# Refining a Two-Helix Face Against a DNA Endonuclease

The target is a DNA endonuclease from Bacillaceae, an enzyme that cuts DNA; the sequence shown may be a single domain of it.

Target sequence: MFANLNEVQTNVLIASIIGDGELTKLYKGSRRKNSSYREHYGKNQKAYREWKADLMGGLFYITAQSQTLRSGSNPLFTQLLKLFYVENGAKTIPKSMLDYCKLNYFLAVLYMDDGTLSITHRVNHINKKIYLTPQIYLYLQNYTSEDLTLLKNHIKNTFEIHLHLASRKDGNGLILRTTSVKQTFLFLNKIENITKTCPSMYYKTNWFYRLKQEKVK

The binder is a 63-residue miniprotein, and its starting sequence is the first template.

Starting binder sequence: MSDYDFDLPTEEEAQTEEEQEAVLRRYLDLVRRAQEAGDAVSPAAWDRLTSSMQSFIDWLARQ

The structures and the binding outcomes described here are all computational predictions: they are computed in silico with a model, not measured in a laboratory.

The site on the target combines helices with a neighboring strand. Val181, Lys182, Phe185 and Asn189 lie on helical surface, as do Trp207, Phe208, Leu211 and Lys212, while Ile130 and Pro134 belong to the strand. It is therefore a greasy, aromatic surface edged with positive charge. The modelled binder meets it with two helices. On helix 1, Glu17 forms a salt bridge with the target's Lys182, Leu24 and Leu28 cover greasy surface, and Arg32 and Gln35 hydrogen-bond to the target's backbone. On helix 2, Trp46, Met53 and Ile57 face mostly aromatic residues.

Each trial alters the current template, and a variant replaces it only if it ranks higher.

## Trial 1: Gln35→Ile + Asp58→Tyr

With Gln35→Ile on helix 1 and Asp58→Tyr on helix 2, the variant ranks lower, and the template stays. In the template, Gln35 hydrogen-bonds to the backbone of the target's Leu211, Lys212 and Glu214, and Asp58 hydrogen-bonds to its Asn189. The model finds no reliable placement for the variant, so its new contacts cannot be read. Tyr58 gives up a negative charge and adds bulk, which may be unwelcome, but the swaps came together and the blame cannot be divided.

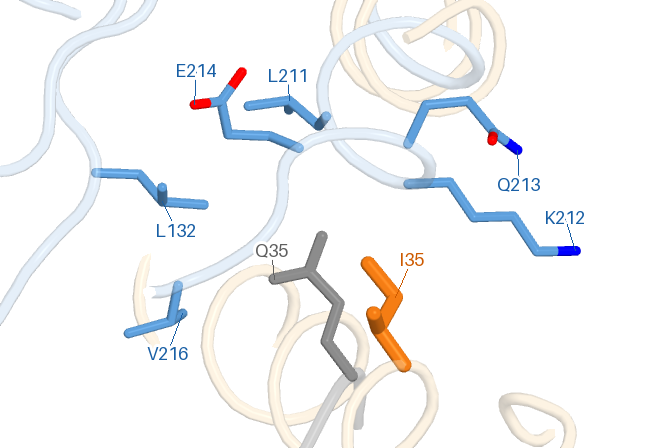
Gln35→Ile laid onto the earlier pose, near the target's Leu211, Lys212 and Glu214, with the old side chain gray, the new one orange and the target's residues blue. Only one of the repeated predictions is pictured each time, with dashes for its possible hydrogen bonds; a bond that most other predictions lack is treated as absent in the text.

## Trial 2: Leu24→Asn

Leu24→Asn, on helix 1, weakens the modelled interaction, so the template is kept. Leu24 rests against the target's Val181, Lys182 and Phe185. No dependable pose emerges for Asn24. The likely problem is polarity: asparagine is a poor replacement for a greasy side chain beside valine and phenylalanine.

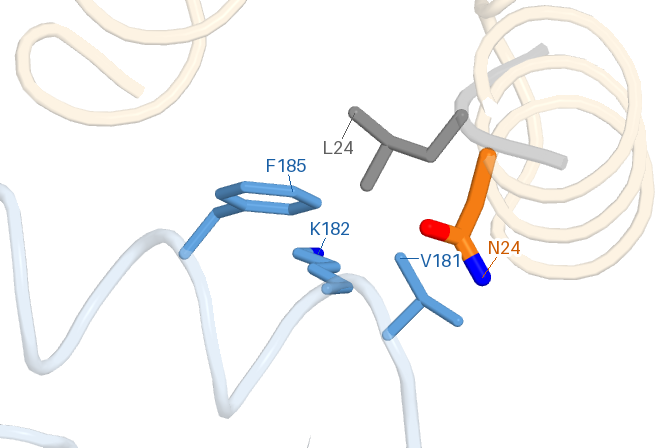
Leu24→Asn laid onto the earlier pose, with the target's Val181, Lys182 and Phe185.

## Trial 3: Arg25→His

For Arg25→His, also on helix 1, the predicted effect is positive, and His25 enters the template. The contacts do not explain why. Arg25 packs against the target's Val181, whereas His25 only grazes it. Less visible contact accompanies a better rank, so the cause stays open.

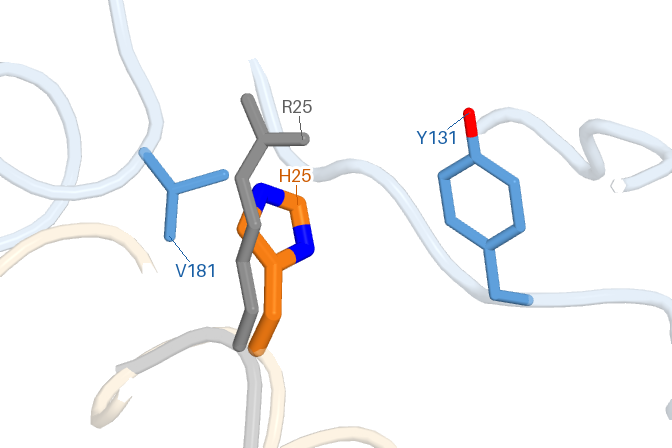
Arg25→His beside the target's Tyr131 and Val181.

## Trial 4: Ile57→Thr + Leu60→Ile

Ile57→Thr and Leu60→Ile, both on helix 2, cause a large drop in predicted affinity; neither is carried forward. Ile57 nestles among the target's Phe185, Asn189 and Trp207, and Leu60 lies against Lys182. The variant has no trustworthy pose. Thr57 is smaller and more polar than isoleucine, which probably suits the aromatic neighbors less well, though the part played by Ile60 cannot be separated.

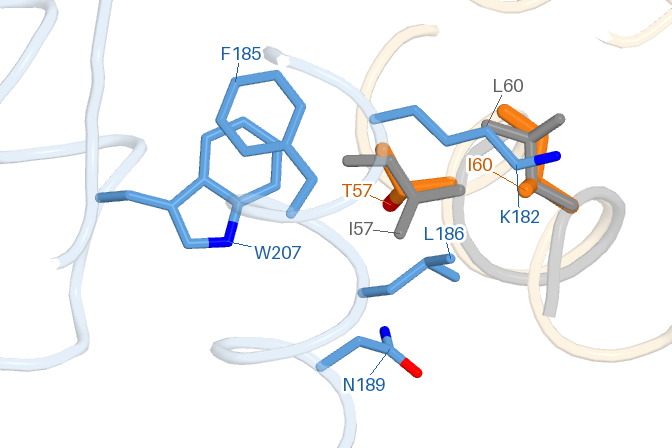
Ile57→Thr and Leu60→Ile, with the target's Phe185, Asn189, Trp207 and Lys182.

## Trial 5: Glu21→Arg + Met53→Phe

Glu21→Arg on helix 1 plus Met53→Phe on helix 2 ranks higher, and both swaps join the template. Glu21 touches the target's Ser180 and Val181 and hydrogen-bonds to the backbone of Val181 and Lys182; Arg21 holds no lasting contact. Phe53 still packs on Phe185 and Trp207, as Met53 does. An aromatic side chain may suit these aromatic partners, but the pair was tested together, so neither swap can claim the gain.

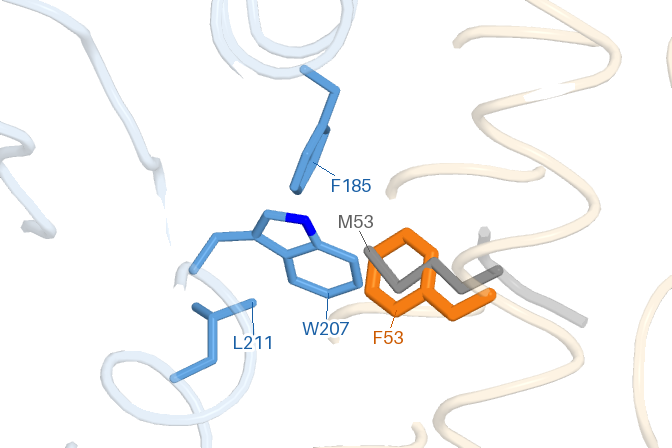
Met53→Phe facing the target's Phe185, Trp207 and Leu211.

## Trial 6: Glu17→Gln

Glu17→Gln, on helix 1, makes the modelled interaction much weaker, and the template does not change. Glu17 forms a salt bridge with the target's Lys182. Gln17, similar in size but uncharged, makes no stable contact. Nearby, Leu24 loses its packing on Phe185 while Leu28 gains some there. Since this swap stands alone, the missing negative charge is the likeliest reason for the fall.

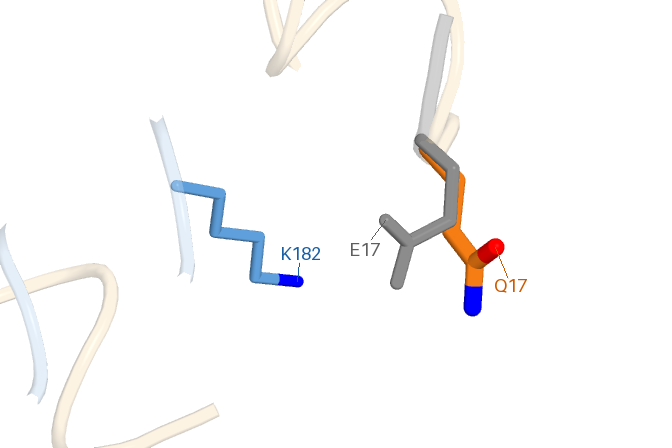
Glu17→Gln next to the target's Lys182.

## Trial 7: His25→Arg + Thr50→His

His25→Arg restores the starting residue on helix 1, while Thr50→His changes helix 2. Together they rank far higher, and both are carried forward. The contacts look much the same: residue 25 packs on the target's Tyr131 before and after, and residue 50 stays against Phe208. Histidine offers a larger, aromatic surface to that phenylalanine, which may help, but the pairing leaves the source of the gain uncertain.

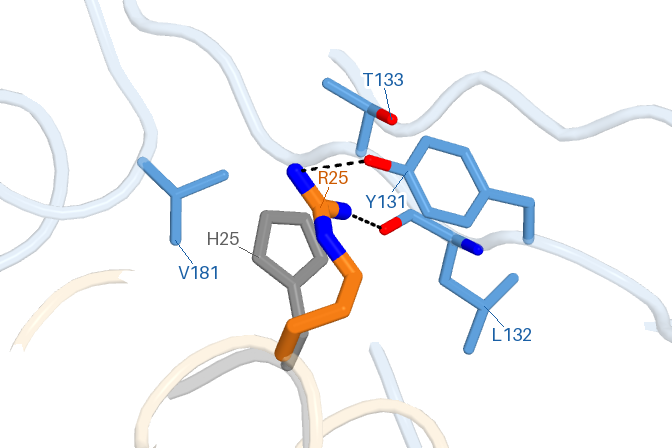
His25→Arg near the target's Tyr131, Leu132, Thr133 and Val181.

## Trial 8: Val31→Gln + Leu49→Ile

Val31→Gln on helix 1 and Leu49→Ile on helix 2 bring a steep decrease in predicted affinity, and the template holds. Val31 packs on the target's Leu211, and Leu49 on its Phe208. The variant cannot be placed with confidence. A polar Gln31 against a leucine is a plausible weakness; how much the subtler change to Ile49 contributes is unknown.

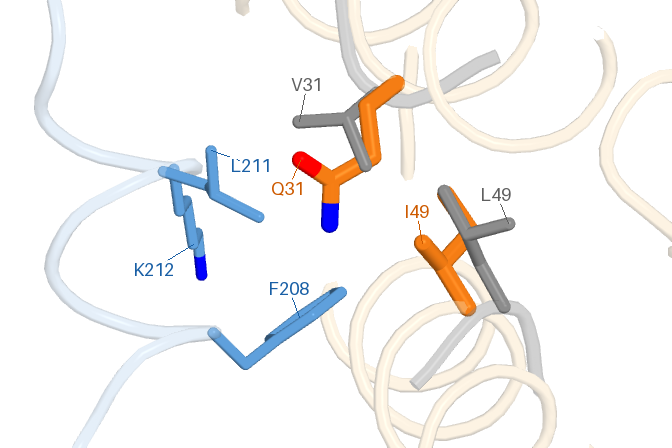
Val31→Gln and Leu49→Ile laid onto the earlier pose, with the target's Leu211, Phe208 and Lys212.

## Trial 9: Glu17→Ala + Gln35→Arg

Glu17→Ala and Gln35→Arg, both on helix 1, rank far lower, so neither is kept. The template's Glu17 pairs with the target's Lys182, and its Gln35 hydrogen-bonds to the backbone of Leu211, Lys212 and Glu214. The variant's pose is too uncertain to interpret. Ala17 has no charge to offer Lys182, which probably hurts, but Arg35 may share the responsibility.

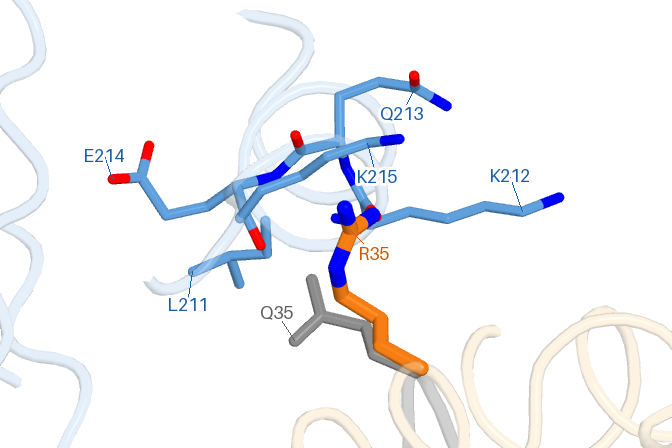
Gln35→Arg laid onto the earlier pose, around the target's Leu211, Lys212, Glu214 and Lys215.

## Trial 10: Glu17→Pro + Ile57→Leu

With Glu17→Pro on helix 1 and Ile57→Leu on helix 2, the predicted effect is negative, and the template remains. Pro17 makes no steady contact, so the salt bridge to the target's Lys182 disappears. Leu57 keeps its packing on Phe185 and Trp207 but loses Asn189. The missing charge at position 17 is a reasonable suspect, though the change at position 57 may also matter.

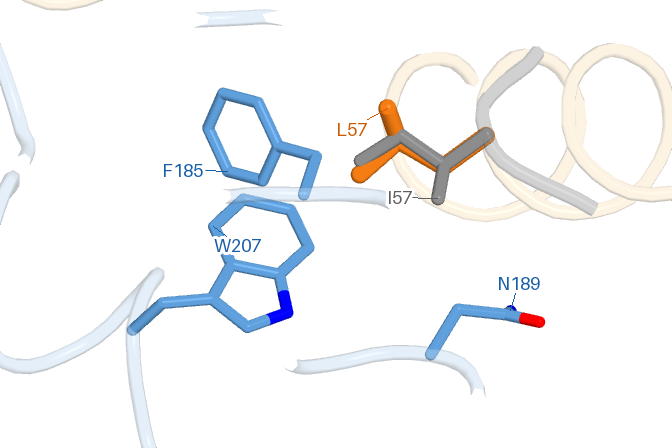
Ile57→Leu among the target's Phe185, Asn189 and Trp207.

## Trial 11: Gln20→Glu + Leu49→Glu

Gln20→Glu on helix 1 plus Leu49→Glu on helix 2 leaves the modelled interaction much weaker, and the template stands. Gln20 hydrogen-bonds to the target's Lys182, and Leu49 packs on Phe208. No firm pose is available for either glutamate. A negative charge could in principle suit Lys182, but placing one against Phe208 is probably costly. The trial cannot judge Glu20 by itself.

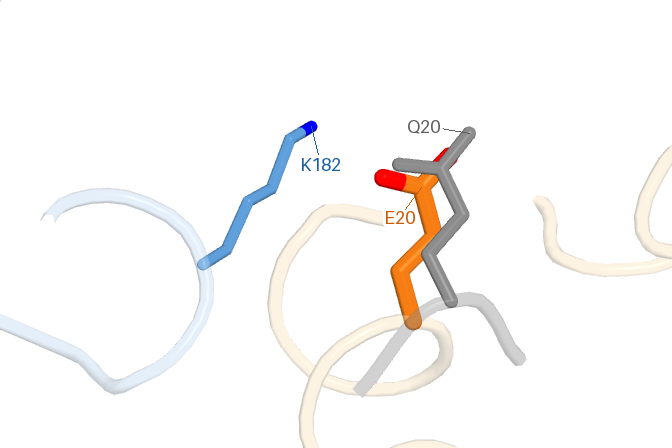
Gln20→Glu laid onto the earlier pose, beside the target's Lys182.

## Trial 12: Arg32→Glu

Arg32→Glu, on helix 1, sends predicted affinity down sharply; Arg32 stays in the template. Arg32 packs on the target's Ile130 and hydrogen-bonds to that residue's backbone. Glu32, with the opposite charge, finds no lasting partner. Losing all contact with Ile130 is the likely cost.

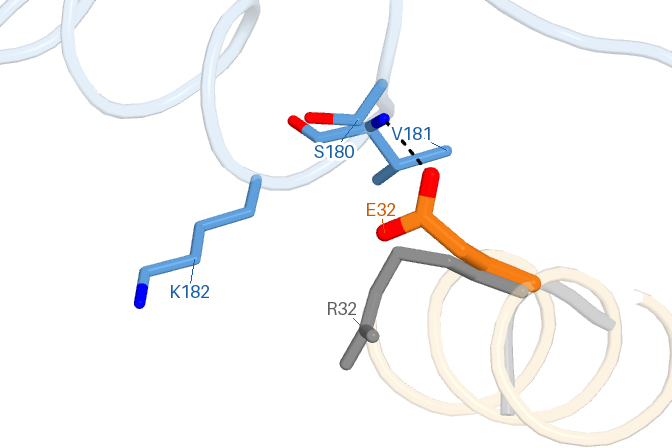
Arg32→Glu, with the old binder laid onto the new pose and the target's Ser180, Val181 and Lys182 shown.

## Trial 13: Leu28→Glu + Gln35→His

Leu28→Glu and Gln35→His, both on helix 1, rank lower than the template, which is retained. Leu28 packs on the target's Pro134, Val181 and Leu211. As the binder shifts, Glu28 instead hydrogen-bonds to His121 and packs on Leu132 and Trp207. His35 still hydrogen-bonds to the backbone of Leu211 and Lys212, though no longer to Glu214, and packs on Lys212 and Lys215. Glu17 swaps its salt bridge with Lys182 for contacts at Ser180 and Val181, and Gln20 loses its hydrogen bond to Lys182. Putting a charge where a greasy leucine sat may drive the loss, but His35 is not excluded.

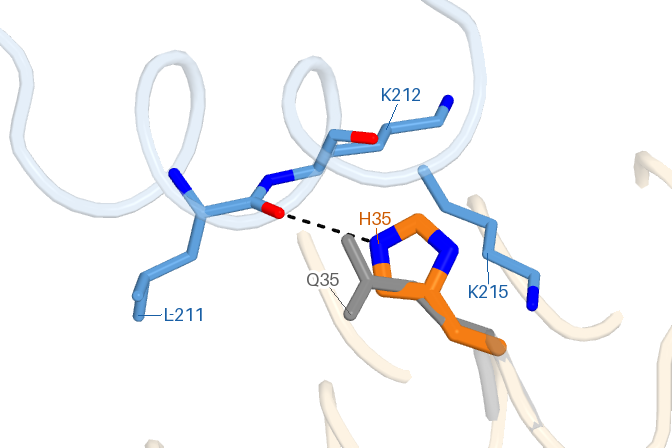
Gln35→His, with the old binder laid onto the new pose, near the target's Leu211, Lys212 and Lys215.

## Trial 14: Leu24→Tyr

Leu24→Tyr, on helix 1, has a strongly negative predicted effect, and leucine is kept. Leu24 packs on the target's Val181, Lys182 and Phe185; Tyr24 has no reliable pose. Tyrosine is aromatic, but it is also bulkier and carries a polar hydroxyl, so a poor fit is the probable explanation.

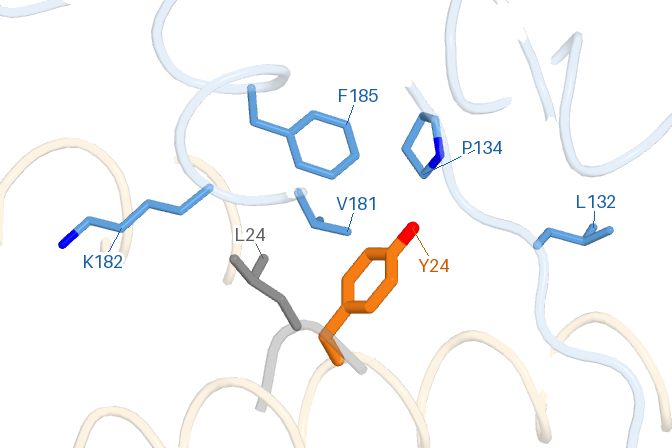
Leu24→Tyr near the target's Val181, Lys182, Phe185, Leu132 and Pro134.

## Trial 15: Phe53→Met + Gln54→Arg

Phe53→Met and Gln54→Arg, neighbors on helix 2, leave predicted affinity essentially level, so the template is not replaced. Phe53 packs on the target's Phe185, Trp207 and Phe208; Met53 keeps the last two but loses Phe185. Gln54 makes only faint contact, while Arg54 forms a salt bridge with Glu192 and packs on Trp207. The new charge pairing may offset a loss at position 53, but the combined test cannot show it.

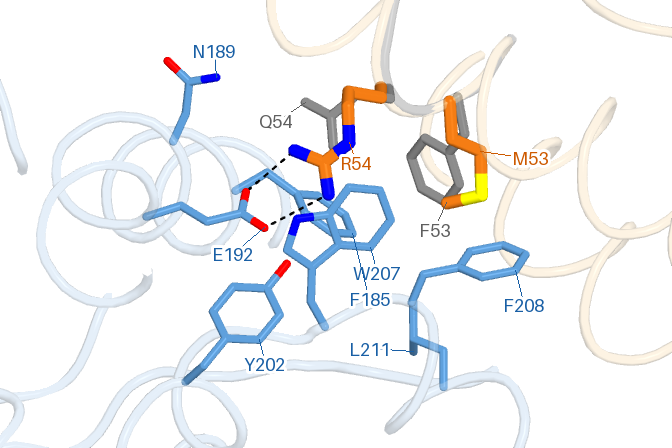
Phe53→Met and Gln54→Arg, with the target's Phe185, Trp207, Phe208 and Glu192.

## Trial 16: Arg32→His + Gln35→Leu

Arg32→His and Gln35→Leu, both on helix 1, produce no meaningful change in rank, and the template carries on. His32 loses the hydrogen bond to the backbone of the target's Ile130 but still packs on Ile130, adding Val216. Leu35 gives up its hydrogen bonds to the backbone of Leu211, Lys212 and Glu214, and packs on Lys212 and Val216 instead. Val31 also loses Leu211. The new greasy packing may compensate for the lost polar contacts.

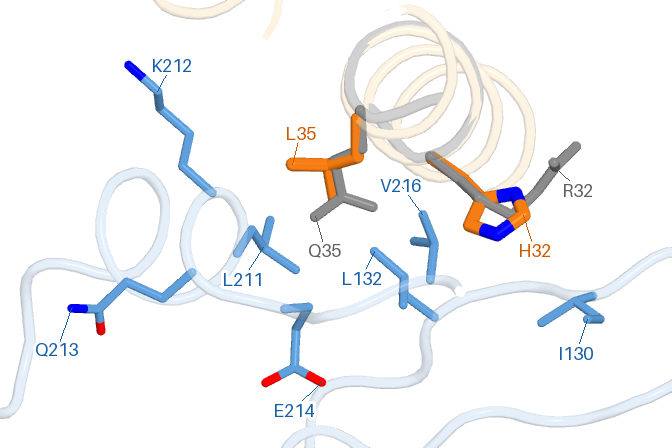
Arg32→His and Gln35→Leu, with the target's Ile130, Leu211, Lys212, Glu214 and Val216.

## Trial 17: Glu17→Asp + Phe53→Tyr

With Glu17→Asp on helix 1 and Phe53→Tyr on helix 2, the variant ranks far lower, and the template survives. Asp17 retains the negative charge but makes no steady contact with the target's Lys182; its shorter side chain is a likely reason. Tyr53 keeps Phe185, Trp207 and Phe208 and adds a hydrogen bond to Trp207. Elsewhere, Arg32 loses its hydrogen bond to the backbone of Ile130, and Ile57 loses Trp207. The effect of Tyr53 alone remains unknown.

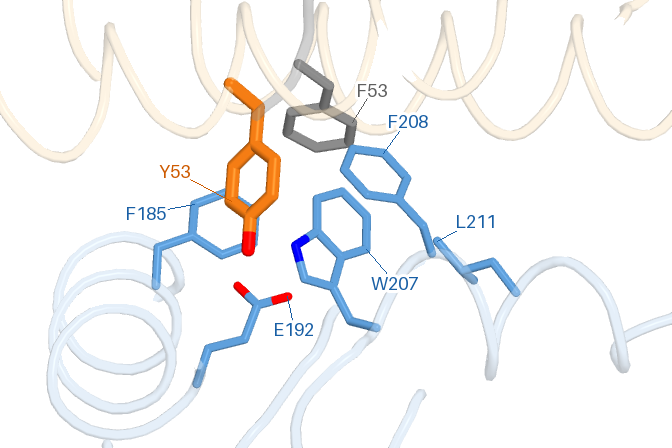
Phe53→Tyr facing the target's Phe185, Trp207 and Phe208.

## Trial 18: Arg32→Lys

Arg32→Lys, on helix 1, lowers predicted affinity, and the template keeps arginine. Lys32 preserves the positive charge but leaves the target's Ile130, hydrogen-bonding instead to the backbone of Leu211, Lys212 and Glu214 and packing on Val216. The binder shifts, and Glu17 loses its salt bridge with Lys182. Charge alone therefore seems insufficient at position 32; lost contact with Ile130 may be part of the cost.

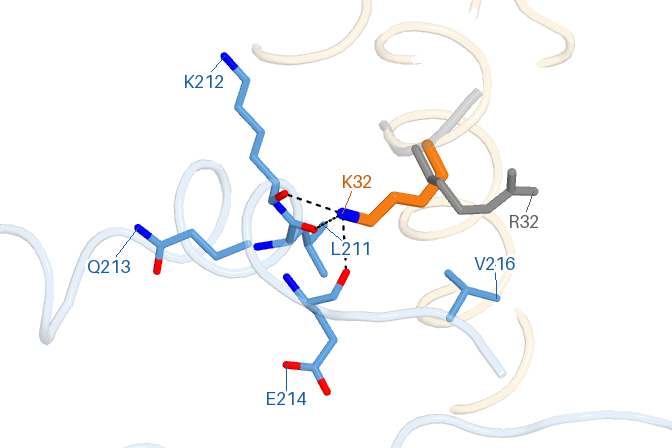
Arg32→Lys, with the old binder laid onto the new pose, near the target's Leu211, Lys212, Glu214 and Val216.

## The final template

The best-ranked design is the template set in Trial 7. It differs from the start by Glu21→Arg, Thr50→His and Met53→Phe, with Arg25 back in its original form, and it ranks far higher than the start.

Final binder sequence: MSDYDFDLPTEEEAQTEEEQRAVLRRYLDLVRRAQEAGDAVSPAAWDRLHSSFQSFIDWLARQ

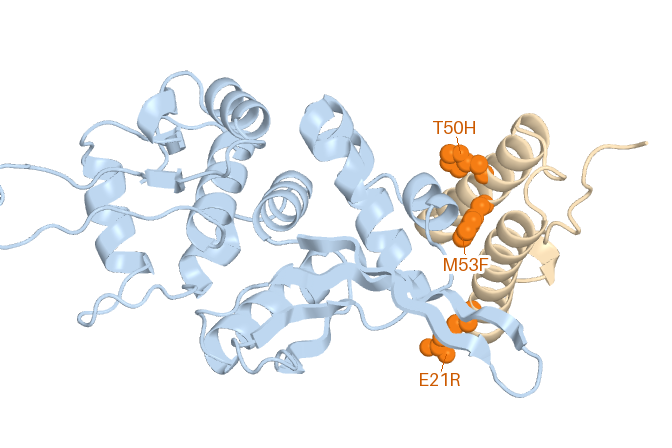
The whole final complex, with the target pale blue, the binder pale orange and the side chains that differ from the start as orange spheres.

## What this target wants from a binder

The predictions favor a negative charge with glutamate's reach at position 17, facing the target's Lys182. Uncharged glutamine ranks far lower on its own, and alanine, proline and the shorter aspartate all rank lower in combinations.

Position 24 favors leucine against Val181 and Phe185; both polar asparagine and bulkier tyrosine do worse. Greasy side chains also look preferable at positions 28, 31, 49 and 57, although every swap there came with another. Polar or charged replacements at these places are best avoided.

Arginine is the safest choice at position 32. Glutamate and lysine lose Ile130 and rank lower, while histidine keeps that packing and holds level alongside Leu35. Position 35 is less settled: glutamine's hydrogen bonds look useful, yet leucine is tolerated in that same pair.

Near Phe185, Trp207 and Phe208, the final design favors Phe53 and His50, but neither was tested alone, and Met53 holds level when paired with Arg54. Position 25 accepts arginine or histidine, and Arg21 ranks well without touching the target, for reasons the contacts do not reveal.